Biochemist: The target is a bacterial PIN domain-containing protein.

Target sequence: MASLIYLDTHVVVWLYALGKDAVPPLVMERLLATEEIRISPMVRLELQYLYEIGRVSQPPLPVLDTLTTALDLQFCPAPFAAVIREAESQTWTRDPFDRLIVAQAALFGAMLISKDSTIQDHYPHAFWE

Starting binder sequence: QTFAEKVKAFAGEVMPERAERLADYLGRYPDLARLADEGKVEEAFARFDEIMEEAEEAGDEEGYDKMLSLKRLYELLR

In silico complex, binder last:
Amino acid sequence: MASLIYLDTHVVVWLYALGKDAVPPLVMERLLATEEIRISPMVRLELQYLYEIGRVSQPPLPVLDTLTTALDLQFCPAPFAAVIREAESQTWTRDPFDRLIVAQAALFGAMLISKDSTIQDHYPHAFWE
Amino acid sequence: QTFAEKVKAFAGEVMPERAERLADYLGRYPDLARLADEGKVEEAFARFDEIMEEAEEAGDEEGYDKMLSLKRLYELLR
Repeated sequence: MASLIYLDTHVVVWLYALGKDAVPPLVMERLLATEEIRISPMVRLELQYLYEIGRVSQPPLPVLDTLTTALDLQFCPAPFAAVIREAESQTWTRDPFDRLIVAQAALFGAMLISKDSTIQDHYPHAFWE
Repeated sequence: QTFAEKVKAFAGEVMPERAERLADYLGRYPDLARLADEGKVEEAFARFDEIMEEAEEAGDEEGYDKMLSLKRLYELLR
């Protein structure tokens, strides 16, 4: 049984906009059954980046406040130095957001909800069904 | 690109059938779609809120939820 689940940035945005309709039913089942849902602090930074470049018209806080209320969402508590050491092994990506997001899930062997095909190909606990 | 087209593109990446239903629902409110397309941001938000209030008063939970999703998409994509 998965006790800890991480979300990537896209899933956060999709859940905010579309609610339970944002993810496949099996993903929603896992989210409702899990003990804890986390995001990397890099997800917040990526939301800010998307806002700055005009890809979204909302800053990160309203999005994250909504999801924290709805899902009891937590920031990953891992020390940054440990995250960086883990990220050194994620050589399959040069995207710093994806690299650190995956590294934080990997430190805990956690499921990562992500539709991204590159993450699916390289992180064994990526999940989108 | 119209707001309806943006809705279909965004939601269609995840759940195409739901994207079609949201776009169809927006089509029932051509005045709202026009306000959104014309960039009349304050008027569009006021219209979203008016429709959501009407749905709430009528006990139309599905209509409320659909319009809330459209409002959040407008907030994100405008």

All structures and binding changes discussed here are computed predictions, not experimental observations. How does the candidate F10L+A11L+E13K+R78M fare?

Structural biologist: It is predicted to bind worse than the start. Originally, binder Phe10 rests against target Val13, Trp14 and Ala17, and binder Ala11 against target Leu18, while binder Glu13 and Arg78 form backbone hydrogen bonds to target Lys115 and Ser57. The candidate cannot be placed reliably, and no single replacement can be blamed. The start remains the working design.

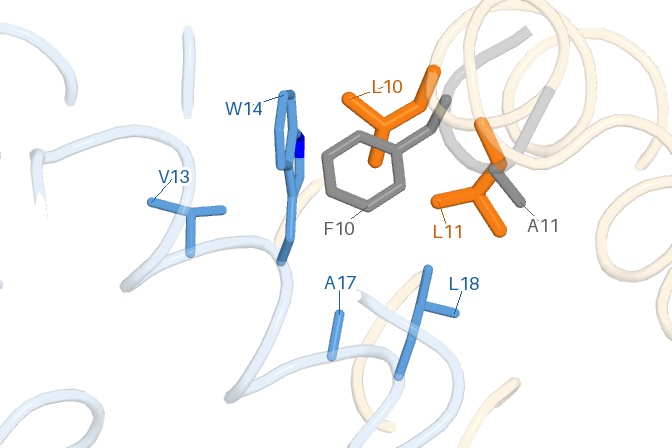
F10L+A11L, overlaid on the earlier pose near target Val13, Trp14, Ala17 and Leu18, with old side chains gray, new ones orange and target residues blue. Here and below, any dashes link polar atoms that lie close in one sampled model; a bond that most other predictions lack is treated as absent in the text.

Biochemist: What about S69M?

Structural biologist: It is predicted to be harmful and is dropped. Binder Ser69, in helix 5, grazes target Ala17 and Leu18. Methionine may be too long for that space, though its placement is uncertain.

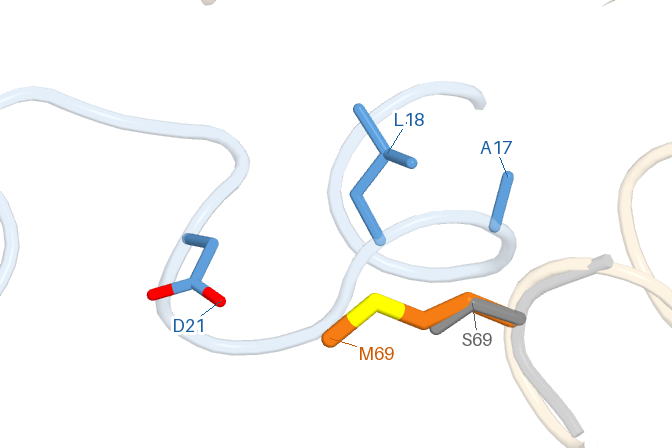
S69M beside target Ala17, Leu18 and Asp21.

Biochemist: And M15S?

Structural biologist: This candidate is predicted to bind far better and becomes the working design. Binder Met15, in a loop, only brushes target Asp21 and Ala22, and serine makes no lasting contact. Neighboring binder Val14 trades target Trp128 for target Leu18, so a smaller, polar residue may let the end of helix 1 settle differently.

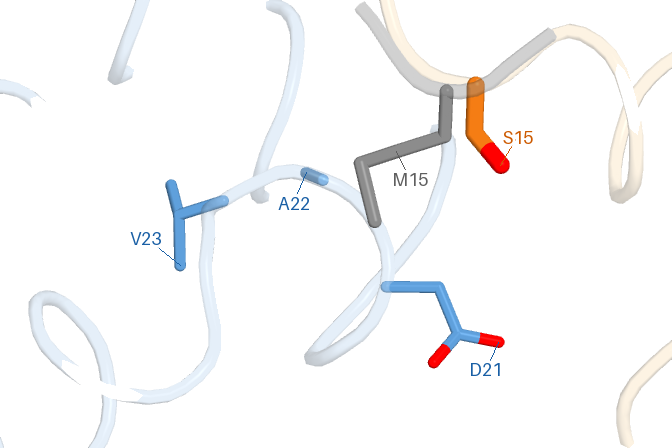
M15S near target Asp21, Ala22 and Val23.

Biochemist: What does reversing a charge with R18E do?

Structural biologist: It is predicted to be harmless, with no gain, so it is not kept. Binder Arg18, in helix 2, forms a salt bridge with target Asp21. Glutamate still touches that residue but brings like charges together, suggesting that the bridge contributes little.

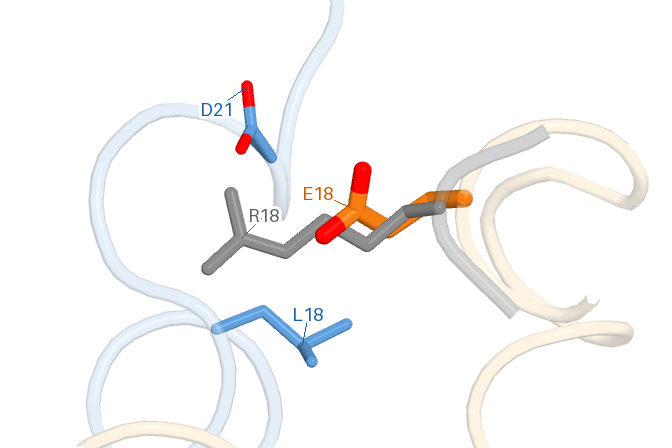
R18E with target Leu18 and Asp21.

Biochemist: How does L76Y compare?

Structural biologist: It is predicted to bind worse, so leucine stays. Binder Leu76, in helix 5, lies against target Tyr16 and Val56, and shares a backbone hydrogen bond with target Ser57. Tyrosine keeps the latter two partners and reaches target Val13 and Val63, but leaves Tyr16. The ring may fit this hydrophobic patch less well.

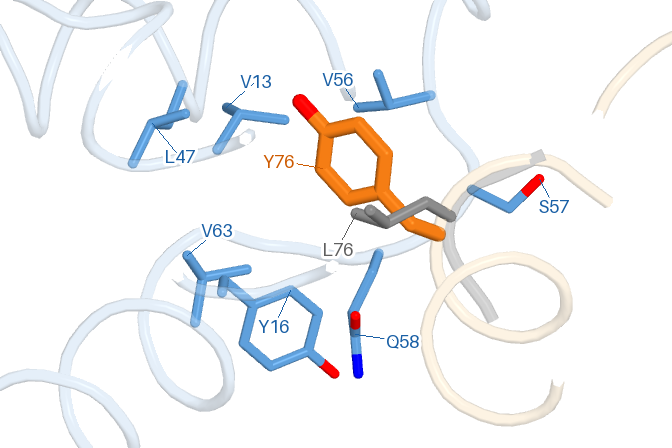
L76Y among target Val13, Tyr16, Val56, Ser57 and Val63.

Biochemist: What happens with R18P?

Structural biologist: The replacement is predicted to be harmless, and the working design stands. Proline still touches target Asp21 but cannot form a salt bridge, again implying that the charge pairing is dispensable.

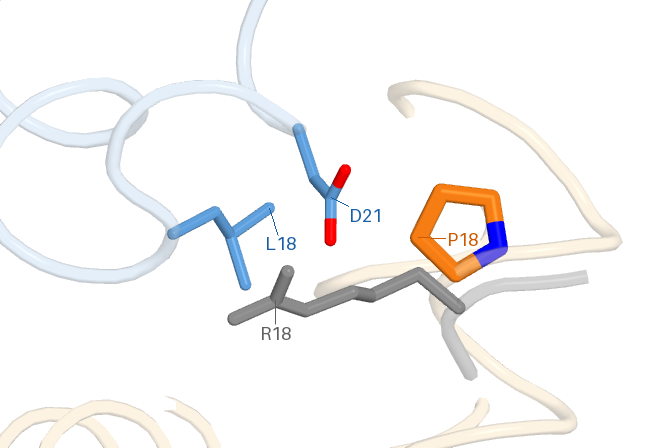
R18P with target Leu18 and Asp21.

Biochemist: And A11V+D65E+E75F+L77I?

Structural biologist: Together they are predicted to be harmful, and none is kept. Binder Phe75 touches target Tyr16, Gln58 and Pro62 but lacks glutamate's hydrogen bond to Tyr16. Binder positions 11 and 77 keep their contacts, and 65 still has no stable one. Elsewhere, binder Phe10 loses target Ala17 and Leu18, and binder Leu76 loses target Tyr16. Any of these losses could contribute.

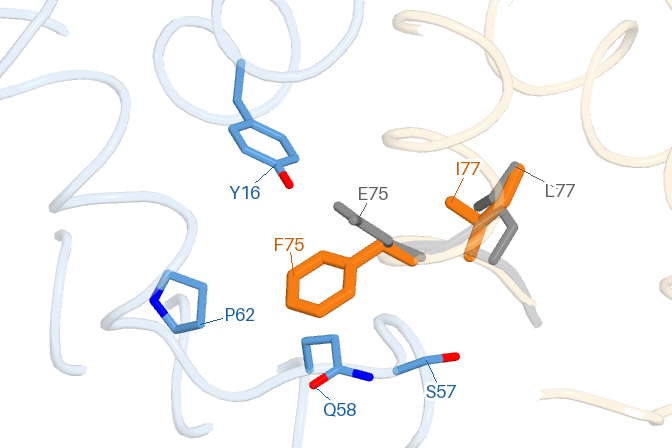
E75F+L77I near target Tyr16, Ser57, Gln58 and Pro62.

Biochemist: What comes of L73I?

Structural biologist: It is predicted to be very helpful and joins the working design. Binder Leu73, in helix 5, sits against target Ala17, whereas isoleucine only skims target Ala17 and Leu18. Meanwhile, binder Arg72 gains contact with Ala17. Moving the side chain's branch point may let the helix seat more favorably.

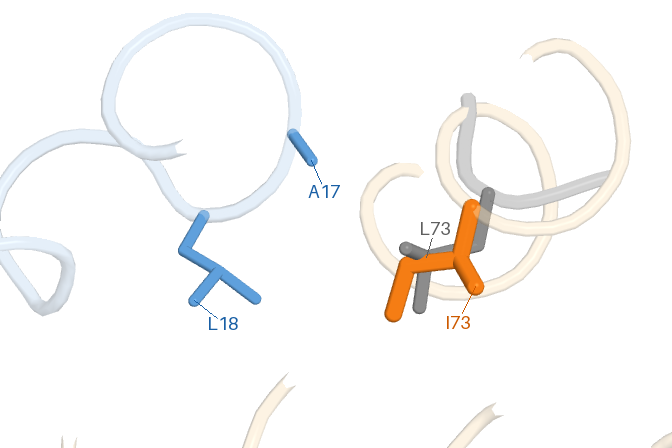
L73I beside target Ala17 and Leu18.

Biochemist: How about E13Q+R18L+E56R+K71S?

Structural biologist: This candidate is predicted to bind better, and all four replacements carry forward. Binder Gln13 retains glutamate's contact with target Trp14 and the backbone hydrogen bond to target Lys115. The binder's new Leu18 gives up the salt bridge, still touches target Asp21, and adds a hydrophobic contact with the target's own Leu18. Binder positions 56 and 71 make no persistent contact before or after. The credit belongs to the set.

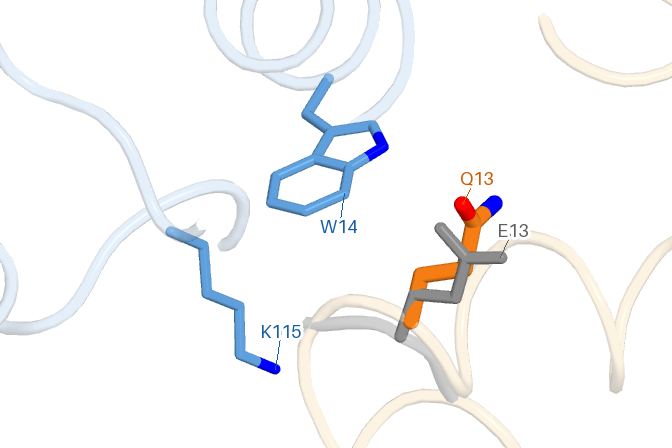
E13Q with target Trp14 and Lys115.

Biochemist: What is the result of V14F+S69N+R72I+R78S?

Structural biologist: It is predicted to bind far worse and is set aside. In the working design, binder Val14 nestles against target Trp14 and Ala22. Binder Ser69 and Arg72 hydrogen-bond to the backbone of target Ala17 and Tyr16, respectively, and binder Arg78 has a backbone hydrogen bond to target Ser57. Crowding or lost bonds could be responsible, but the candidate has no dependable bound structure to show which.

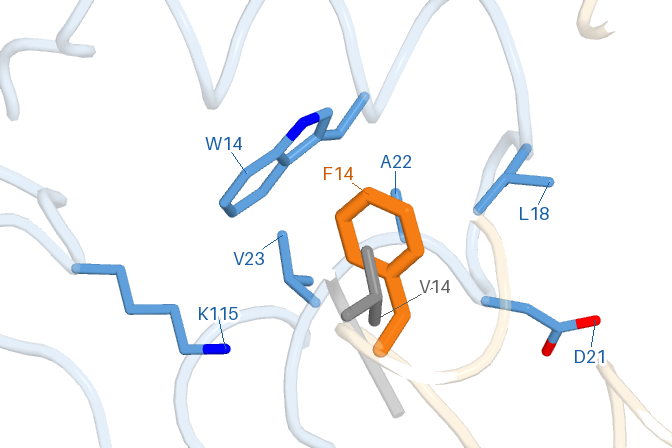
V14F near target Trp14, Leu18, Ala22 and Lys115.

Biochemist: And R72A by itself?

Structural biologist: That is predicted to be very harmful, so arginine stays. Alanine still touches target Ala17 but loses both the packing against target Tyr16 and the hydrogen bond to its backbone. Binder Glu75 also loses its bond to Tyr16. New contacts from binder Gln13 to target Trp14 and binder Leu76 to target Val56 apparently cannot compensate.

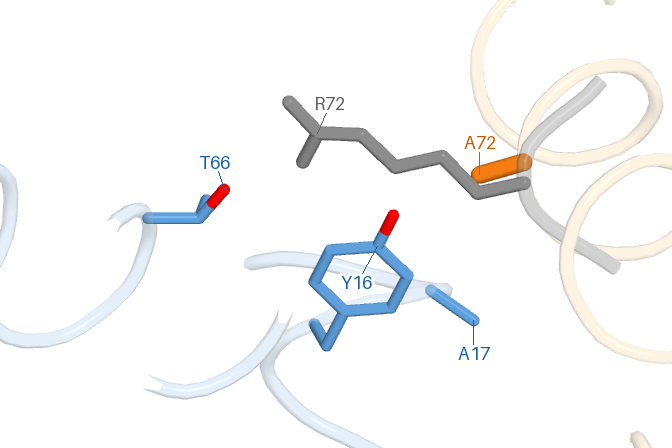
R72A with target Tyr16, Ala17 and Thr66.

Biochemist: What does L76F do?

Structural biologist: The candidate is predicted to bind worse and is not kept. Phenylalanine preserves the contact with target Tyr16 and the backbone bond to target Ser57, and adds target Val13, Val56 and Val63. The contacts alone do not explain the decline, although both aromatic replacements here suggest that leucine's shape fits better.

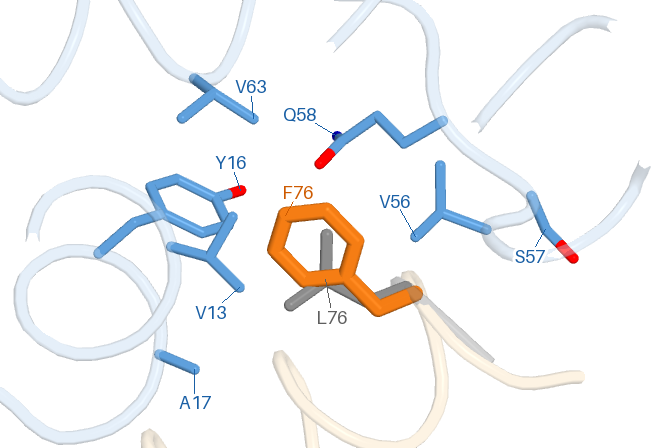
L76F among target Val13, Tyr16, Val56, Ser57 and Val63.

Biochemist: How does I73R fare?

Structural biologist: It is predicted to be strongly harmful, and isoleucine remains. Binder Ile73 lightly touches target Ala17 and Leu18. A long, charged side chain probably suits those nonpolar surroundings poorly, though no reliable binding arrangement emerges for it.

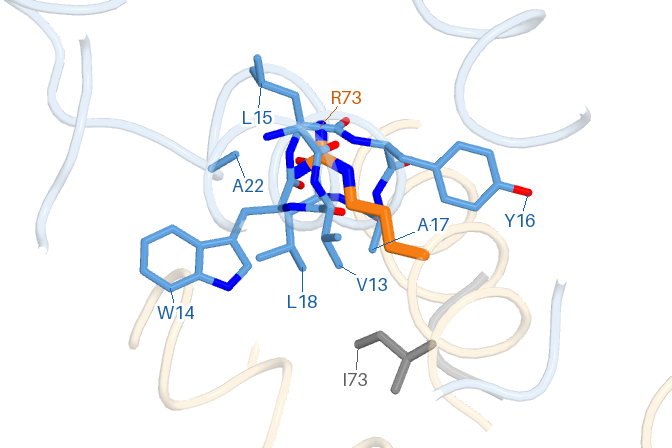
I73R, overlaid on the earlier pose near target Val13, Trp14, Ala17 and Leu18.

Biochemist: What about L22I?

Structural biologist: It is predicted to be harmless but is not adopted. At this position in binder helix 2, leucine and isoleucine alike make only glancing contact with target Leu18.

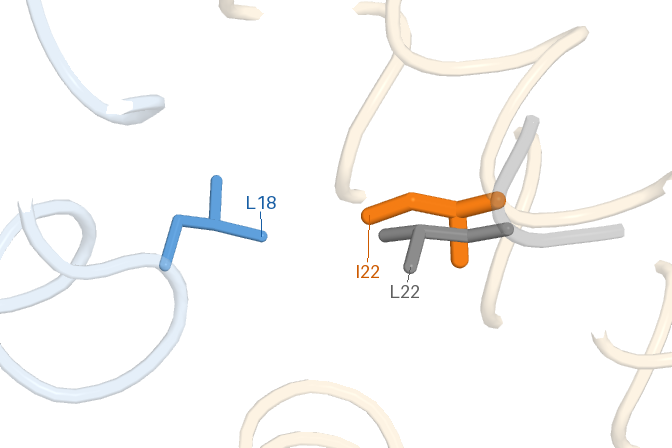
L22I beside target Leu18.

Biochemist: And L22E, at the same position?

Structural biologist: That too is predicted to be harmless, leaving the working design unchanged. The faint contact with target Leu18 gives way to a negative charge near target Asp21. As with R18E, this area seems tolerant of like charges, perhaps because water screens them.

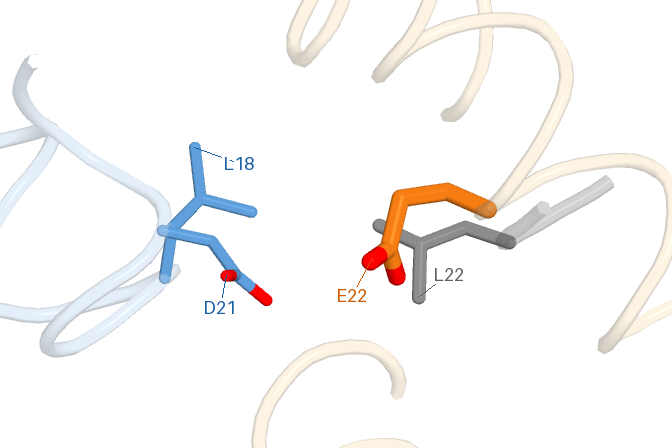
L22E with target Leu18 and Asp21.

Biochemist: What follows from Q13V?

Structural biologist: This candidate is predicted to bind worse, so glutamine stays. Both binder residues touch target Trp14 and make the backbone hydrogen bond to target Lys115, so the contacts offer no explanation. Valine's lower preference for helices is one possibility.

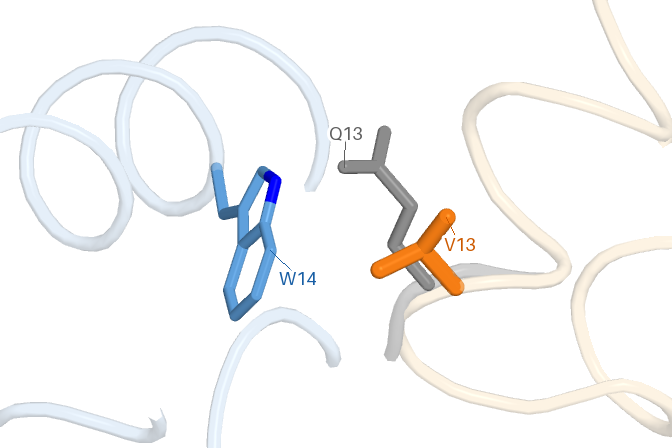
Q13V beside target Trp14.

Biochemist: How about G12A?

Structural biologist: The added methyl group is predicted to be harmless, and is not carried forward. Neither glycine nor alanine at this spot in binder helix 1 consistently reaches the target.

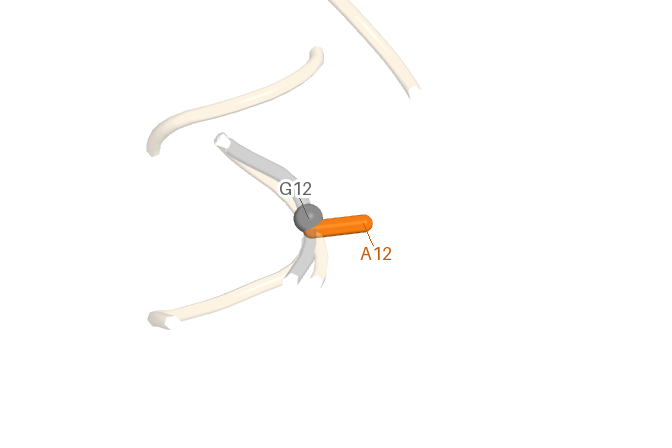
G12A, with no target residue close enough to be drawn.

Biochemist: And L76D?

Structural biologist: It is predicted to bind far worse and is dropped. Aspartate keeps a backbone hydrogen bond to target Ser57 but loses leucine's contact with target Tyr16. Another backbone bond to Ser57 shifts from binder Arg78 to binder Glu75. A short, charged side chain is probably a poor match for this hydrophobic patch.

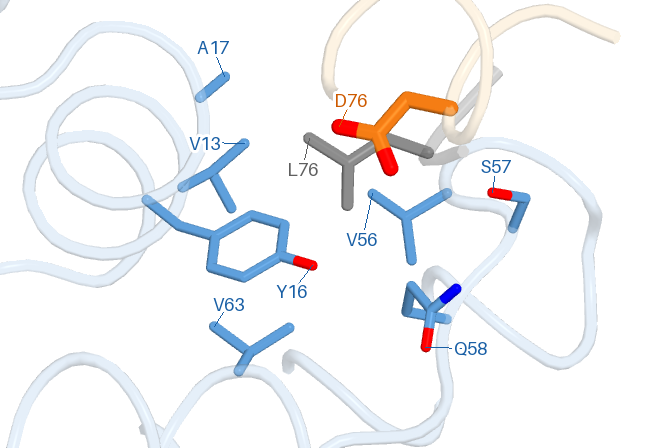
L76D among target Val13, Tyr16, Val56 and Ser57.

Biochemist: Which design comes out best overall?

Structural biologist: The one carrying E13Q+M15S+R18L+E56R+K71S+L73I. It is predicted to bind far better than the start, with a confidently modelled interface.

Final sequence: QTFAEKVKAFAGQVSPELAERLADYLGRYPDLARLADEGKVEEAFARFDEIMEEAREAGDEEGYDKMLSLSRIYELLR

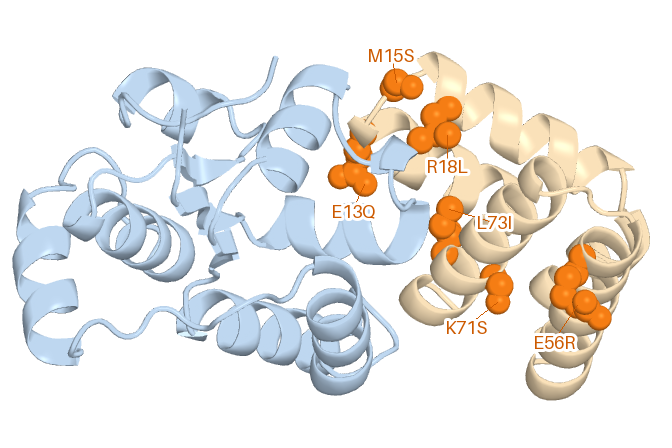
The final complex, with the target pale blue, the binder pale orange and side chains that differ from the start as orange spheres.

Biochemist: So what does this target want from a binder?

Structural biologist: The predictions favor hydrophobic cover over target Val13, Trp14, Ala17, Leu18 and Ala22, supplied by binder Phe10, Val14 and Leu18, although none of those three side chains is assessed in isolation. Helix 5 adds hydrogen bonds: binder Ser69 to the backbone of target Ala17, binder Arg72 to the backbone of target Tyr16, and binder Glu75 to target Tyr16 and Gln58. Of these, the long, hydrogen-donating Arg72 has the clearest support. Binder Leu76 and Arg78 hold target Ser57 through backbone bonds.

On the binder, single replacements favor serine over methionine at 15 and 69, glutamine over valine at 13, isoleucine at 73 and leucine at 76. Binder positions 18 and 22 are tolerant, and a salt bridge to target Asp21 appears optional. The predictions argue against cutting Arg72 back to alanine, putting arginine at 73, or placing aspartate, phenylalanine or tyrosine at 76. They favor side chains that fit the local shape and polarity, even over ones that touch more of the target.